# Mutating a helical minibinder against the sigma factor SigM

The target was the RNA polymerase sigma factor SigM from Clostridia.

Target sequence: MDHHLLEQLYDAYYHELYIYVYSLCKSHSAAEDILQETFLKAILSLPETHGNMRAWLYRVARNLTFNLMKRDKYRAESKLEPPIAQEDEPLEKLLRNETYQVLYEGITNLSKVKKEVLVMQYFSQLSLKEIAVIMHISPENVRVIASRARKELRTYMEGKEDDLS

Starting binder: MSKEEIEKIRELVKKFESGEISAEEYIEEAEKIMKEETVKEYLKAMFDNDDDASKDSENFKLIQAFGLLLSLLFYAILASQ

This is the structural model for those sequences.
Amino acid sequence: MDHHLLEQLYDAYYHELYIYVYSLCKSHSAAEDILQETFLKAILSLPETHGNMRAWLYRVARNLTFNLMKRDKYRAESKLEPPIAQEDEPLEKLLRNETYQVLYEGITNLSKVKKEVLVMQYFSQLSLKEIAVIMHISPENVRVIASRARKELRTYMEGKEDDLS
Amino acid sequence: MSKEEIEKIRELVKKFESGEISAEEYIEEAEKIMKEETVKEYLKAMFDNDDDASKDSENFKLIQAFGLLLSLLFYAILASQ
């Protein structure tokens, strides 16, 4: 992969990959490290691609994320990062809107598998076949997981109905 | 969500990604576009299409609307770093 193509891939996919990784690991520093390694592997994998480079980048990032999370589970008594609670953080300002706060909480409460599918399907707008390749499961399993994720989110948000009305 | 609202959000995201606007500017403009009533309408539409038969057209609308809500939320996460 030449330098020009790598720059195009970075410009196109860095932010969506970052968000996907962050949704799983909940650490800005870990997400940055994982993204750097992901794109380094893209450089080193010249000219292997004959298919969907976007999906390939997700698979690499996913593998790196799960390897990191496995190590941190092994060190179980320590947290990856303490929460950064700053009063003027843009996210905290947005979450003062109760509907967004409930939405964020509902997504955060989903299992990792359900978060993956929800983020990749709706935010990244990847196809079910692409998600299936990334996650090493059947497209039918992706569809079932997606349905369950939506239902669980709906149940959570309806339980907070006074916050939504 | 109207097509006008969708395009405003997409333009807003592009401005934030390019650095043309700050994280606070992004949030302020996003809040003006995405009124709480609008967010509730999109969430209701997503949930009401849960068990669907005419999947391609309605799933596409659902993917767009929910994806835009997630874009607002997740780009605020980027802005927080």

All structures and binding outcomes here are computed predictions, and none was checked by experiment.

## Step 1: E17N+K40F+Y75H

E17N+K40F+Y75H was predicted to impair binding and was dropped. In the starting binder, Glu17 in helix 1 touched target His15, Lys40 in helix 3 grazed target Thr99, and Tyr75 in helix 4 lay against target Phe123. The mutant could not be placed reliably, so its contacts offered no explanation.

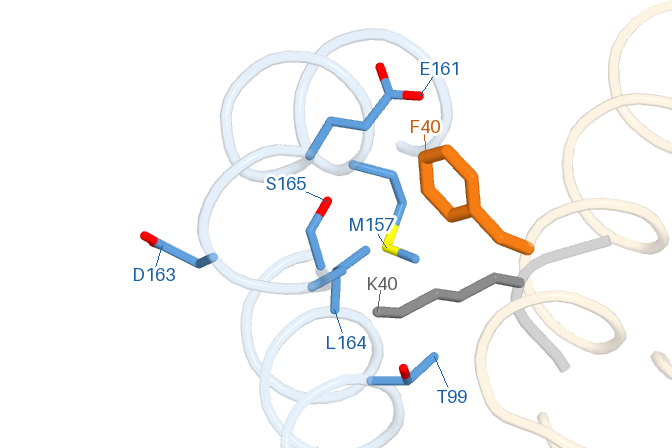
K40F near target Thr99, Met157 and Leu164, with the old side chain in gray, the new one in orange and target residues in blue. Dashes in these pictures mark polar contacts in a single prediction; the text follows the consensus of the predictions, so the two can differ.

## Step 2: L70A

With L70A, the design was expected to be a much weaker binder, and the baseline stayed. Leu70 in helix 4 had rested against target Tyr122 and Phe123, and the mutant found no dependable binding position. Alanine probably left too little hydrophobic surface to cover these rings.

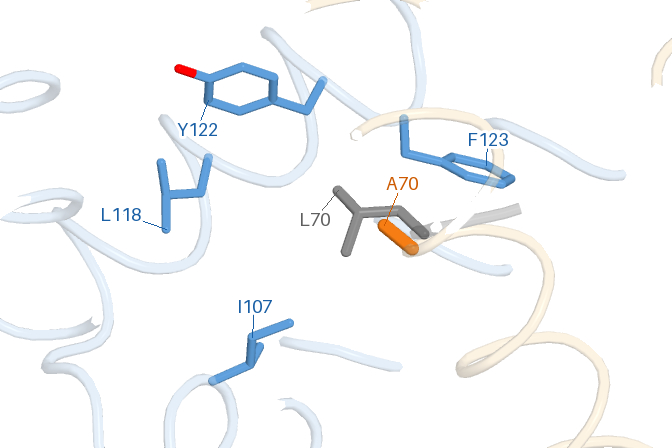
L70A with target Ile107, Leu118, Tyr122 and Phe123.

## Step 3: K55P

K55P was predicted to stabilize the complex and became the baseline. Neither residue at this loop position touched the target consistently, and binder Phe66 lost its contact with target Leu153. The contacts did not explain the gain, though proline may have stiffened the loop between helices 3 and 4.

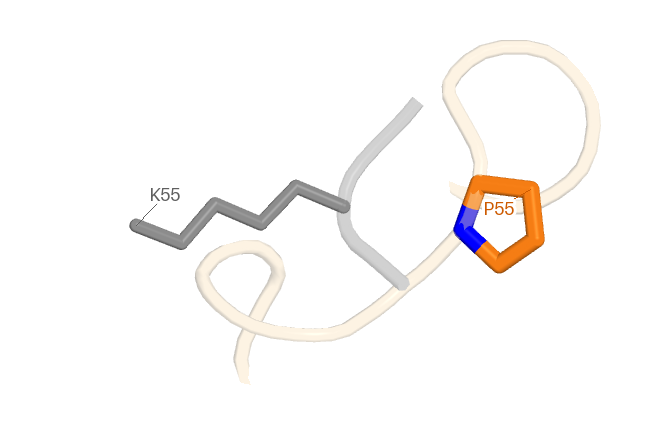
K55P, with the old binder laid onto the new pose and no target residue close enough to draw.

## Step 4: L62I

L62I left predicted binding about the same and was not kept. Neither side chain at this helix 4 position engaged the target steadily, so exchanging two hydrophobic isomers probably changed little.

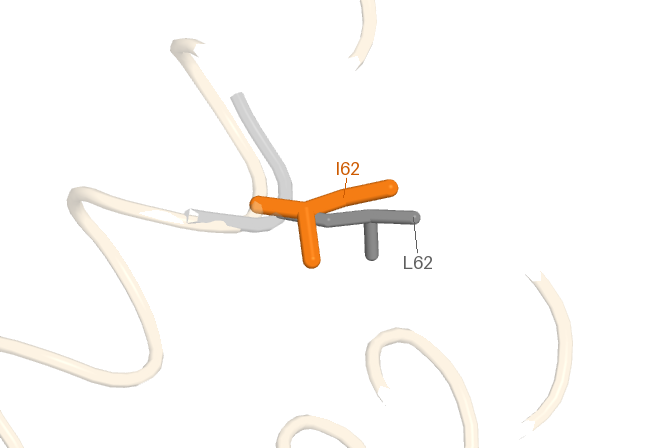
L62I, with no target residue close enough to draw.

## Step 5: E28K+L68Q+L73V

The modelled interface improved with E28K+L68Q+L73V, and all three were carried forward. Lys28 in helix 2 reached target Pro90 and Gln68 in helix 4 reached target Gln125, where neither predecessor had a lasting contact. Further along helix 4, Leu73 had met target Tyr104, whereas Val73 only brushed Leu94 and Tyr100.

The binder also shifted. Its Ile27 and Glu31 picked up target Leu91 and Lys93, respectively, while its Asp50 lost a salt bridge to target Arg150. The gain may have come from the new placement rather than any one side chain.

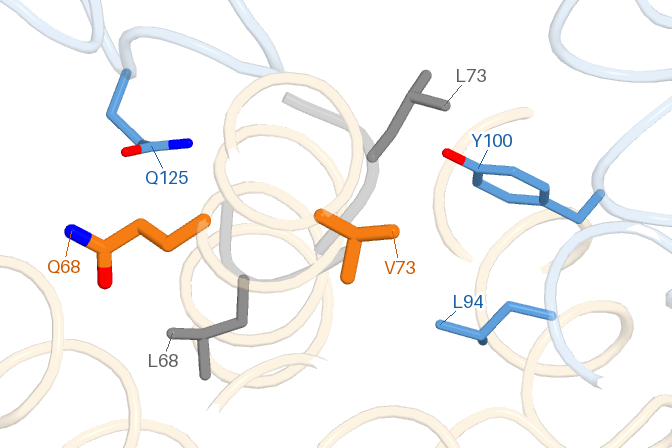
L73V and L68Q with target Leu94, Tyr100 and Gln125, the old binder laid onto the new pose.

## Step 6: Y26F+S54P

Y26F+S54P was predicted to bind better and replaced the baseline. Position 26 in helix 2 and position 54 in the loop had no stable target contact before or after. Any benefit was presumably indirect, perhaps from a more hydrophobic core or a more rigid loop.

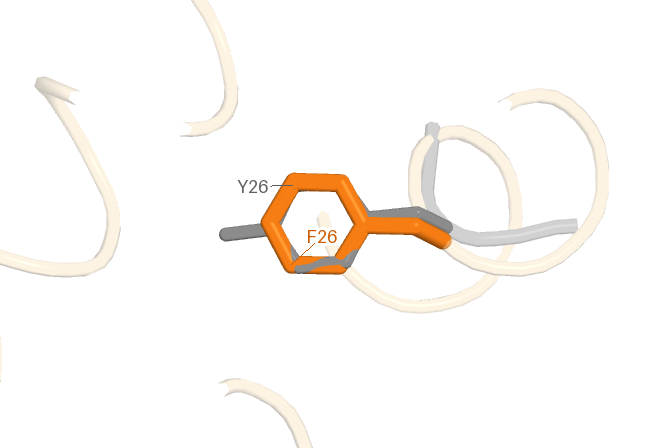
Y26F, with no target residue close enough to draw.

## Step 7: K28D+E31N

K28D+E31N was predicted to destabilize the complex and was discarded. In helix 2, Asp28 lost the contact that lysine had made with target Pro90. Asn31 kept target Leu94 but gave up glutamate's contacts with Pro90 and Lys93, and binder Ile27 and Met34 also lost contacts nearby. The shorter side chains may have been unable to reach this patch.

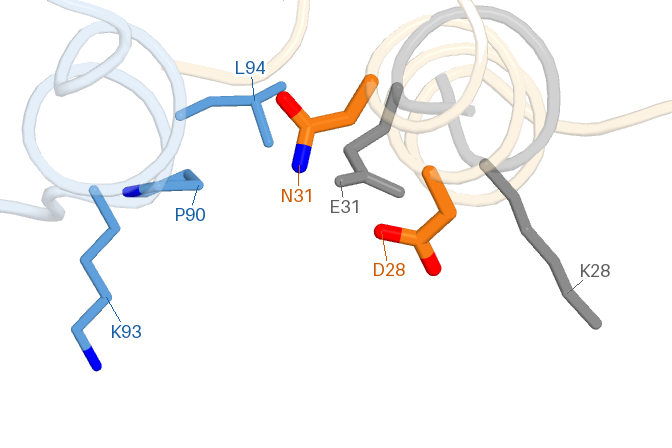
E31N and K28D with target Pro90, Lys93 and Leu94.

## Step 8: L43I+N49D

Predicted binding hardly moved with L43I+N49D, so the baseline stood. Ile43 in helix 3 met target Leu103 and Met157, just as leucine had. In the loop, Asp49 preserved asparagine's hydrogen bond to target Tyr122 and leaned on that residue, but lost a backbone hydrogen bond to Arg150. Similar shapes appeared to do similar work.

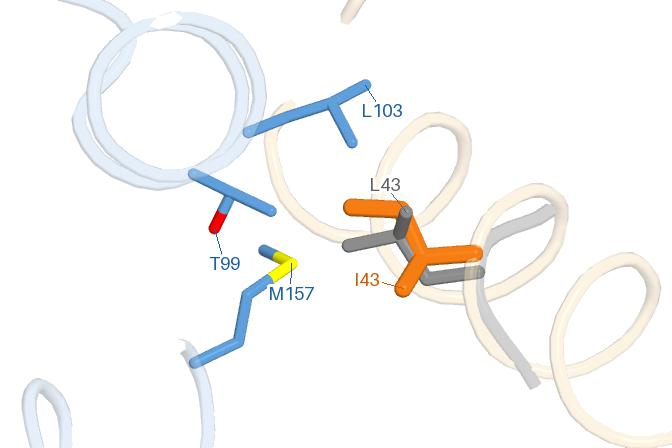
L43I with target Thr99, Leu103 and Met157.

## Step 9: K40M+Q64L+L72F

The modelled interface deteriorated sharply with K40M+Q64L+L72F, which was set aside. Met40 in helix 3 only skimmed target Thr99, where lysine had made firmer contact. In helix 4, Leu64 stayed against target Gln125 and added a backbone hydrogen bond, while Phe72 kept target His15. These small local changes explained little, but binder Ile27, Lys28 and Glu31 all lost target Pro90, suggesting that helix 2 had moved.

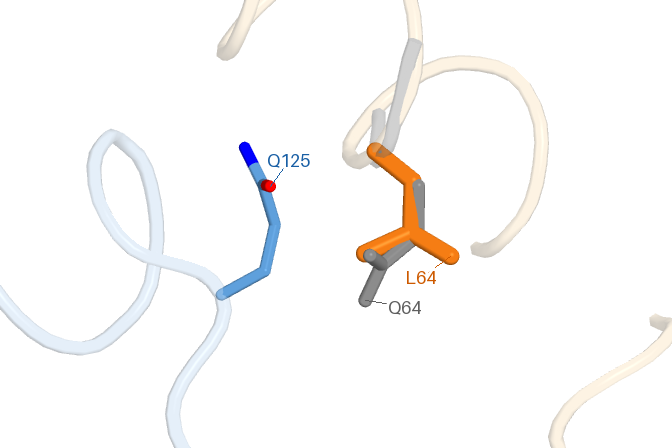
Q64L with target Gln125.

## Step 10: F16L+I27L+Q64N

F16L+I27L+Q64N was expected to give a weaker binder and was not adopted. Leu16 in helix 1 lost phenylalanine's faint contact with target His15. Leu27 in helix 2 retained target Leu91 and Leu94 but not Pro90, and Asn64 still touched target Gln125. The lost contacts could have contributed, though the mutations were not tested separately.

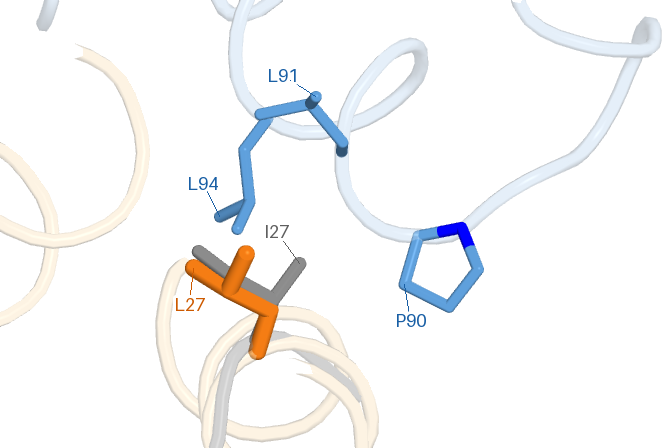
I27L with target Pro90, Leu91 and Leu94.

## Step 11: L43V+N49T

L43V+N49T was predicted to improve binding and became the baseline. Val43 kept target Met157 but no longer reached Leu103, and Thr49 gave up asparagine's hydrogen bonds to target Tyr122 and Arg150. However, binder Val39, Tyr42 and Phe47 gained contacts with target Tyr100, Leu103 and Arg150, respectively. A smaller side chain at 43, a released loop, or both may have let helix 3 settle more snugly.

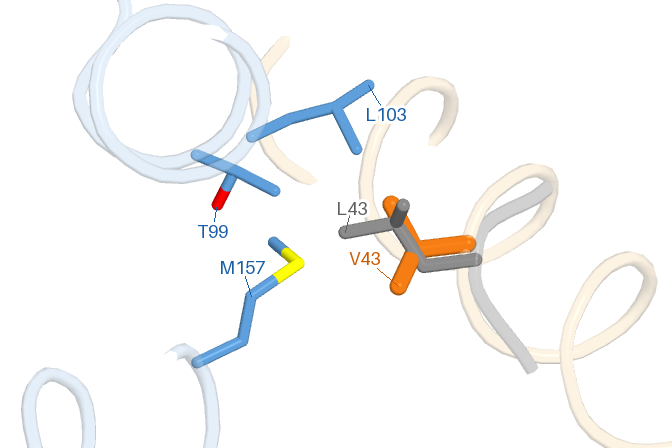
L43V with target Thr99, Leu103 and Met157.

## Step 12: M34F+F47L+I77L

M34F+F47L+I77L was predicted to bind far worse, leaving the baseline in place. In a loop, Phe34 kept target Leu94 but lost methionine's contact with Tyr100 and its backbone hydrogen bond to Asn97. Leu47 in helix 3 held target Leu153 and Arg154 but lacked the aromatic ring's reach to Arg150 and Met157. Leu77 in helix 4 kept target Leu91 and lost Leu95.

Binder Phe74 also parted from target Ile19 and Tyr22. Thinner packing at several sites probably outweighed the gains, which included a hydrogen bond from binder Glu36 to target Asn97.

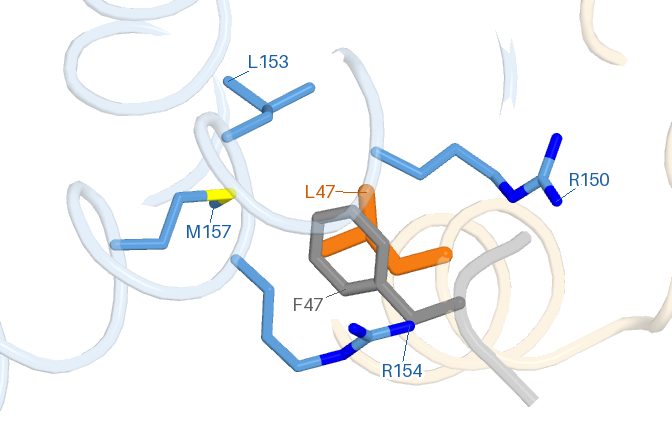
F47L with target Arg150, Leu153, Arg154 and Met157.

## Step 13: V39N+V73Y

V39N+V73Y was expected to make a stronger binder, and both mutations were retained. Val39 in helix 3 had touched target Thr99 and Tyr100, whereas Asn39 lay against Tyr100 and hydrogen-bonded to it. Tyr73 in helix 4 reached target Leu95, replacing valine's glancing contacts.

Binder Tyr42 gained target Tyr100, and binder Met46 gained target Leu103 and a backbone hydrogen bond to Tyr122. Binder Ile27 meanwhile lost target Pro90, Leu91 and Leu94. A better fit around Tyr100 apparently made up for that loss.

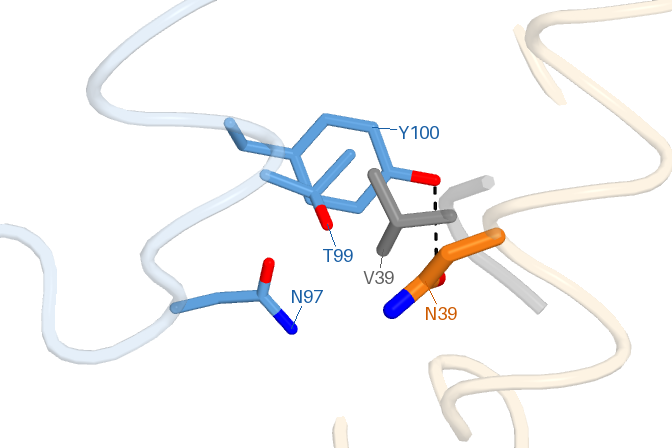
V39N with target Asn97, Thr99 and Tyr100.

## Step 14: Q64V

The modelled interface was essentially unchanged by Q64V, which was not kept. Valine touched target Gln125, as glutamine, leucine and asparagine had at this helix 4 position. The contact did not seem to require an amide.

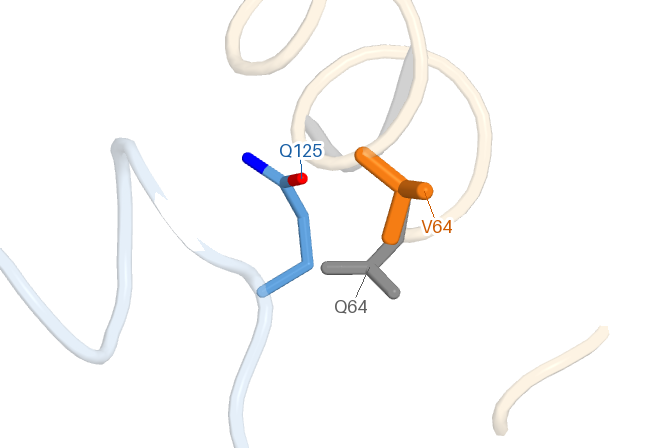
Q64V with target Gln125.

## Step 15: F66M+L78A

F66M+L78A was predicted to bind about as well as the baseline, which remained. In helix 4, Met66 made only marginal contact with target Tyr100, where phenylalanine had rested. Ala78 kept target Tyr22 and exchanged Leu91 for Tyr18. New contacts from binder Met34 to target Asn97 and from binder Phe74 to target Ile19 may have offset the lost bulk.

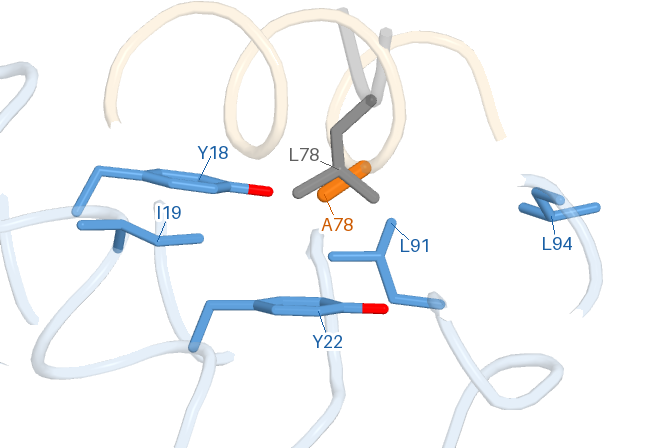
L78A with target Tyr18, Ile19, Tyr22, Leu91 and Leu94.

## Step 16: Q68H+L72I

Q68H+L72I made no clear difference to predicted binding and was left out. In helix 4, His68 grazed target Gln125, as glutamine had, and also Tyr122. Ile72 preserved the contact with target His15, and binder Leu78 gained target His28. Both mutated sites appeared peripheral enough to tolerate these replacements.

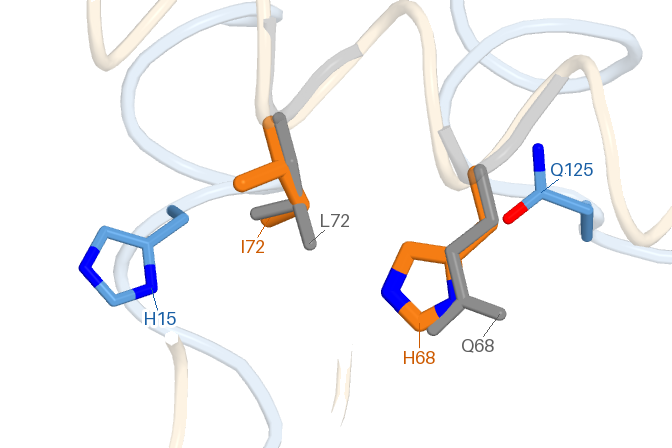
L72I and Q68H with target His15 and Gln125.

## Step 17: L70F+S71E+Y75A

L70F+S71E+Y75A, all in helix 4, was predicted to impair binding severely and was dropped. Phe70 kept target Tyr100 and Phe123 and added Leu95. Glu71 lost serine's hydrogen bond to the backbone of target Phe123 and sat near the like-charged target Glu16. Ala75 touched only target His15, where tyrosine had also covered Tyr14, Tyr18 and Ile19.

Binder Asn39 switched its hydrogen bond from target Tyr100 to Asn97, and binder Asp52 lost its salt bridge to target Arg143. Charge repulsion and lost aromatic packing were plausible causes, though neither was isolated.

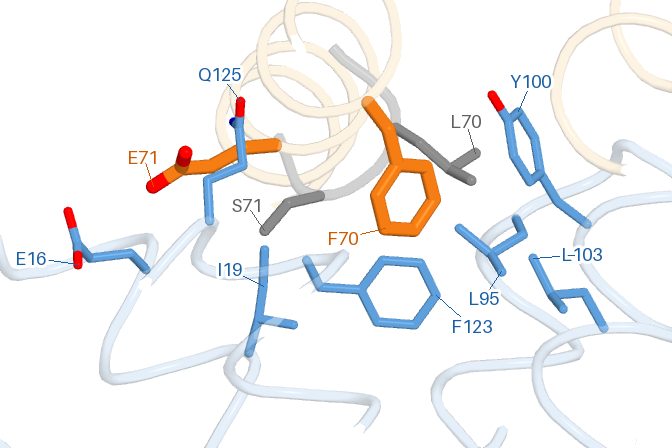
S71E and L70F with target Glu16, Ile19, Leu95, Tyr100 and Phe123.

## The final design and the target's preferences

The best design came from step 13 and differed from the start by Y26F+E28K+V39N+L43V+N49T+S54P+K55P+L68Q+L73Y. It was predicted to bind far better than the starting binder, with a confidently modelled interface.

Final binder: MSKEEIEKIRELVKKFESGEISAEEFIKEAEKIMKEETNKEYVKAMFDTDDDAPPDSENFKLIQAFGQLLSLYFYAILASQ

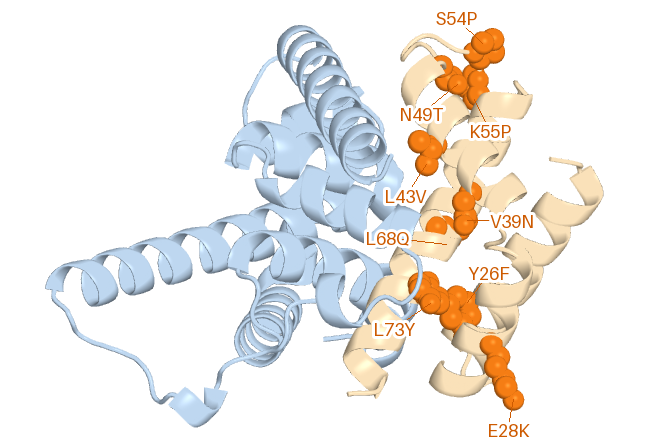
The final complex, with the target in pale blue, the binder in pale orange and side chains that differ from the start as orange spheres.

The predictions favored a largely hydrophobic and aromatic face on binder helices 3 and 4. In helix 4, Leu70 and Phe74 covered target Tyr100 and Phe123, Tyr75 spanned the target helix from Tyr14 to Ile19, and Tyr73 and Ile77 met the target's Leu91, Leu94 and Leu95 patch. In helix 3, they favored a compact Val43 against target Met157 and an aromatic Phe47 across target Arg150, Leu153, Arg154 and Met157.

Polar contacts in the favored design came from short side chains. Binder Asn39 hydrogen-bonded to target Tyr100, and binder Ser71 to the backbone of target Phe123. Binder Asp48, Asp51 and Asp52 paired with target Arg154, Arg150 and Arg143, respectively. Prolines at binder positions 54 and 55 accompanied gains without steady target contact, while positions 62, 64 and 68 tolerated the replacements in steps 4, 14 and 16.

The clearest change to avoid was shrinking binder Leu70 to alanine, the only harmful mutation tested alone. Less certainly, since they came in combinations, the predictions disfavored a negative charge at 71 near target Glu16, smaller side chains in place of Phe47 or Tyr75, and shortening both Lys28 and Glu31.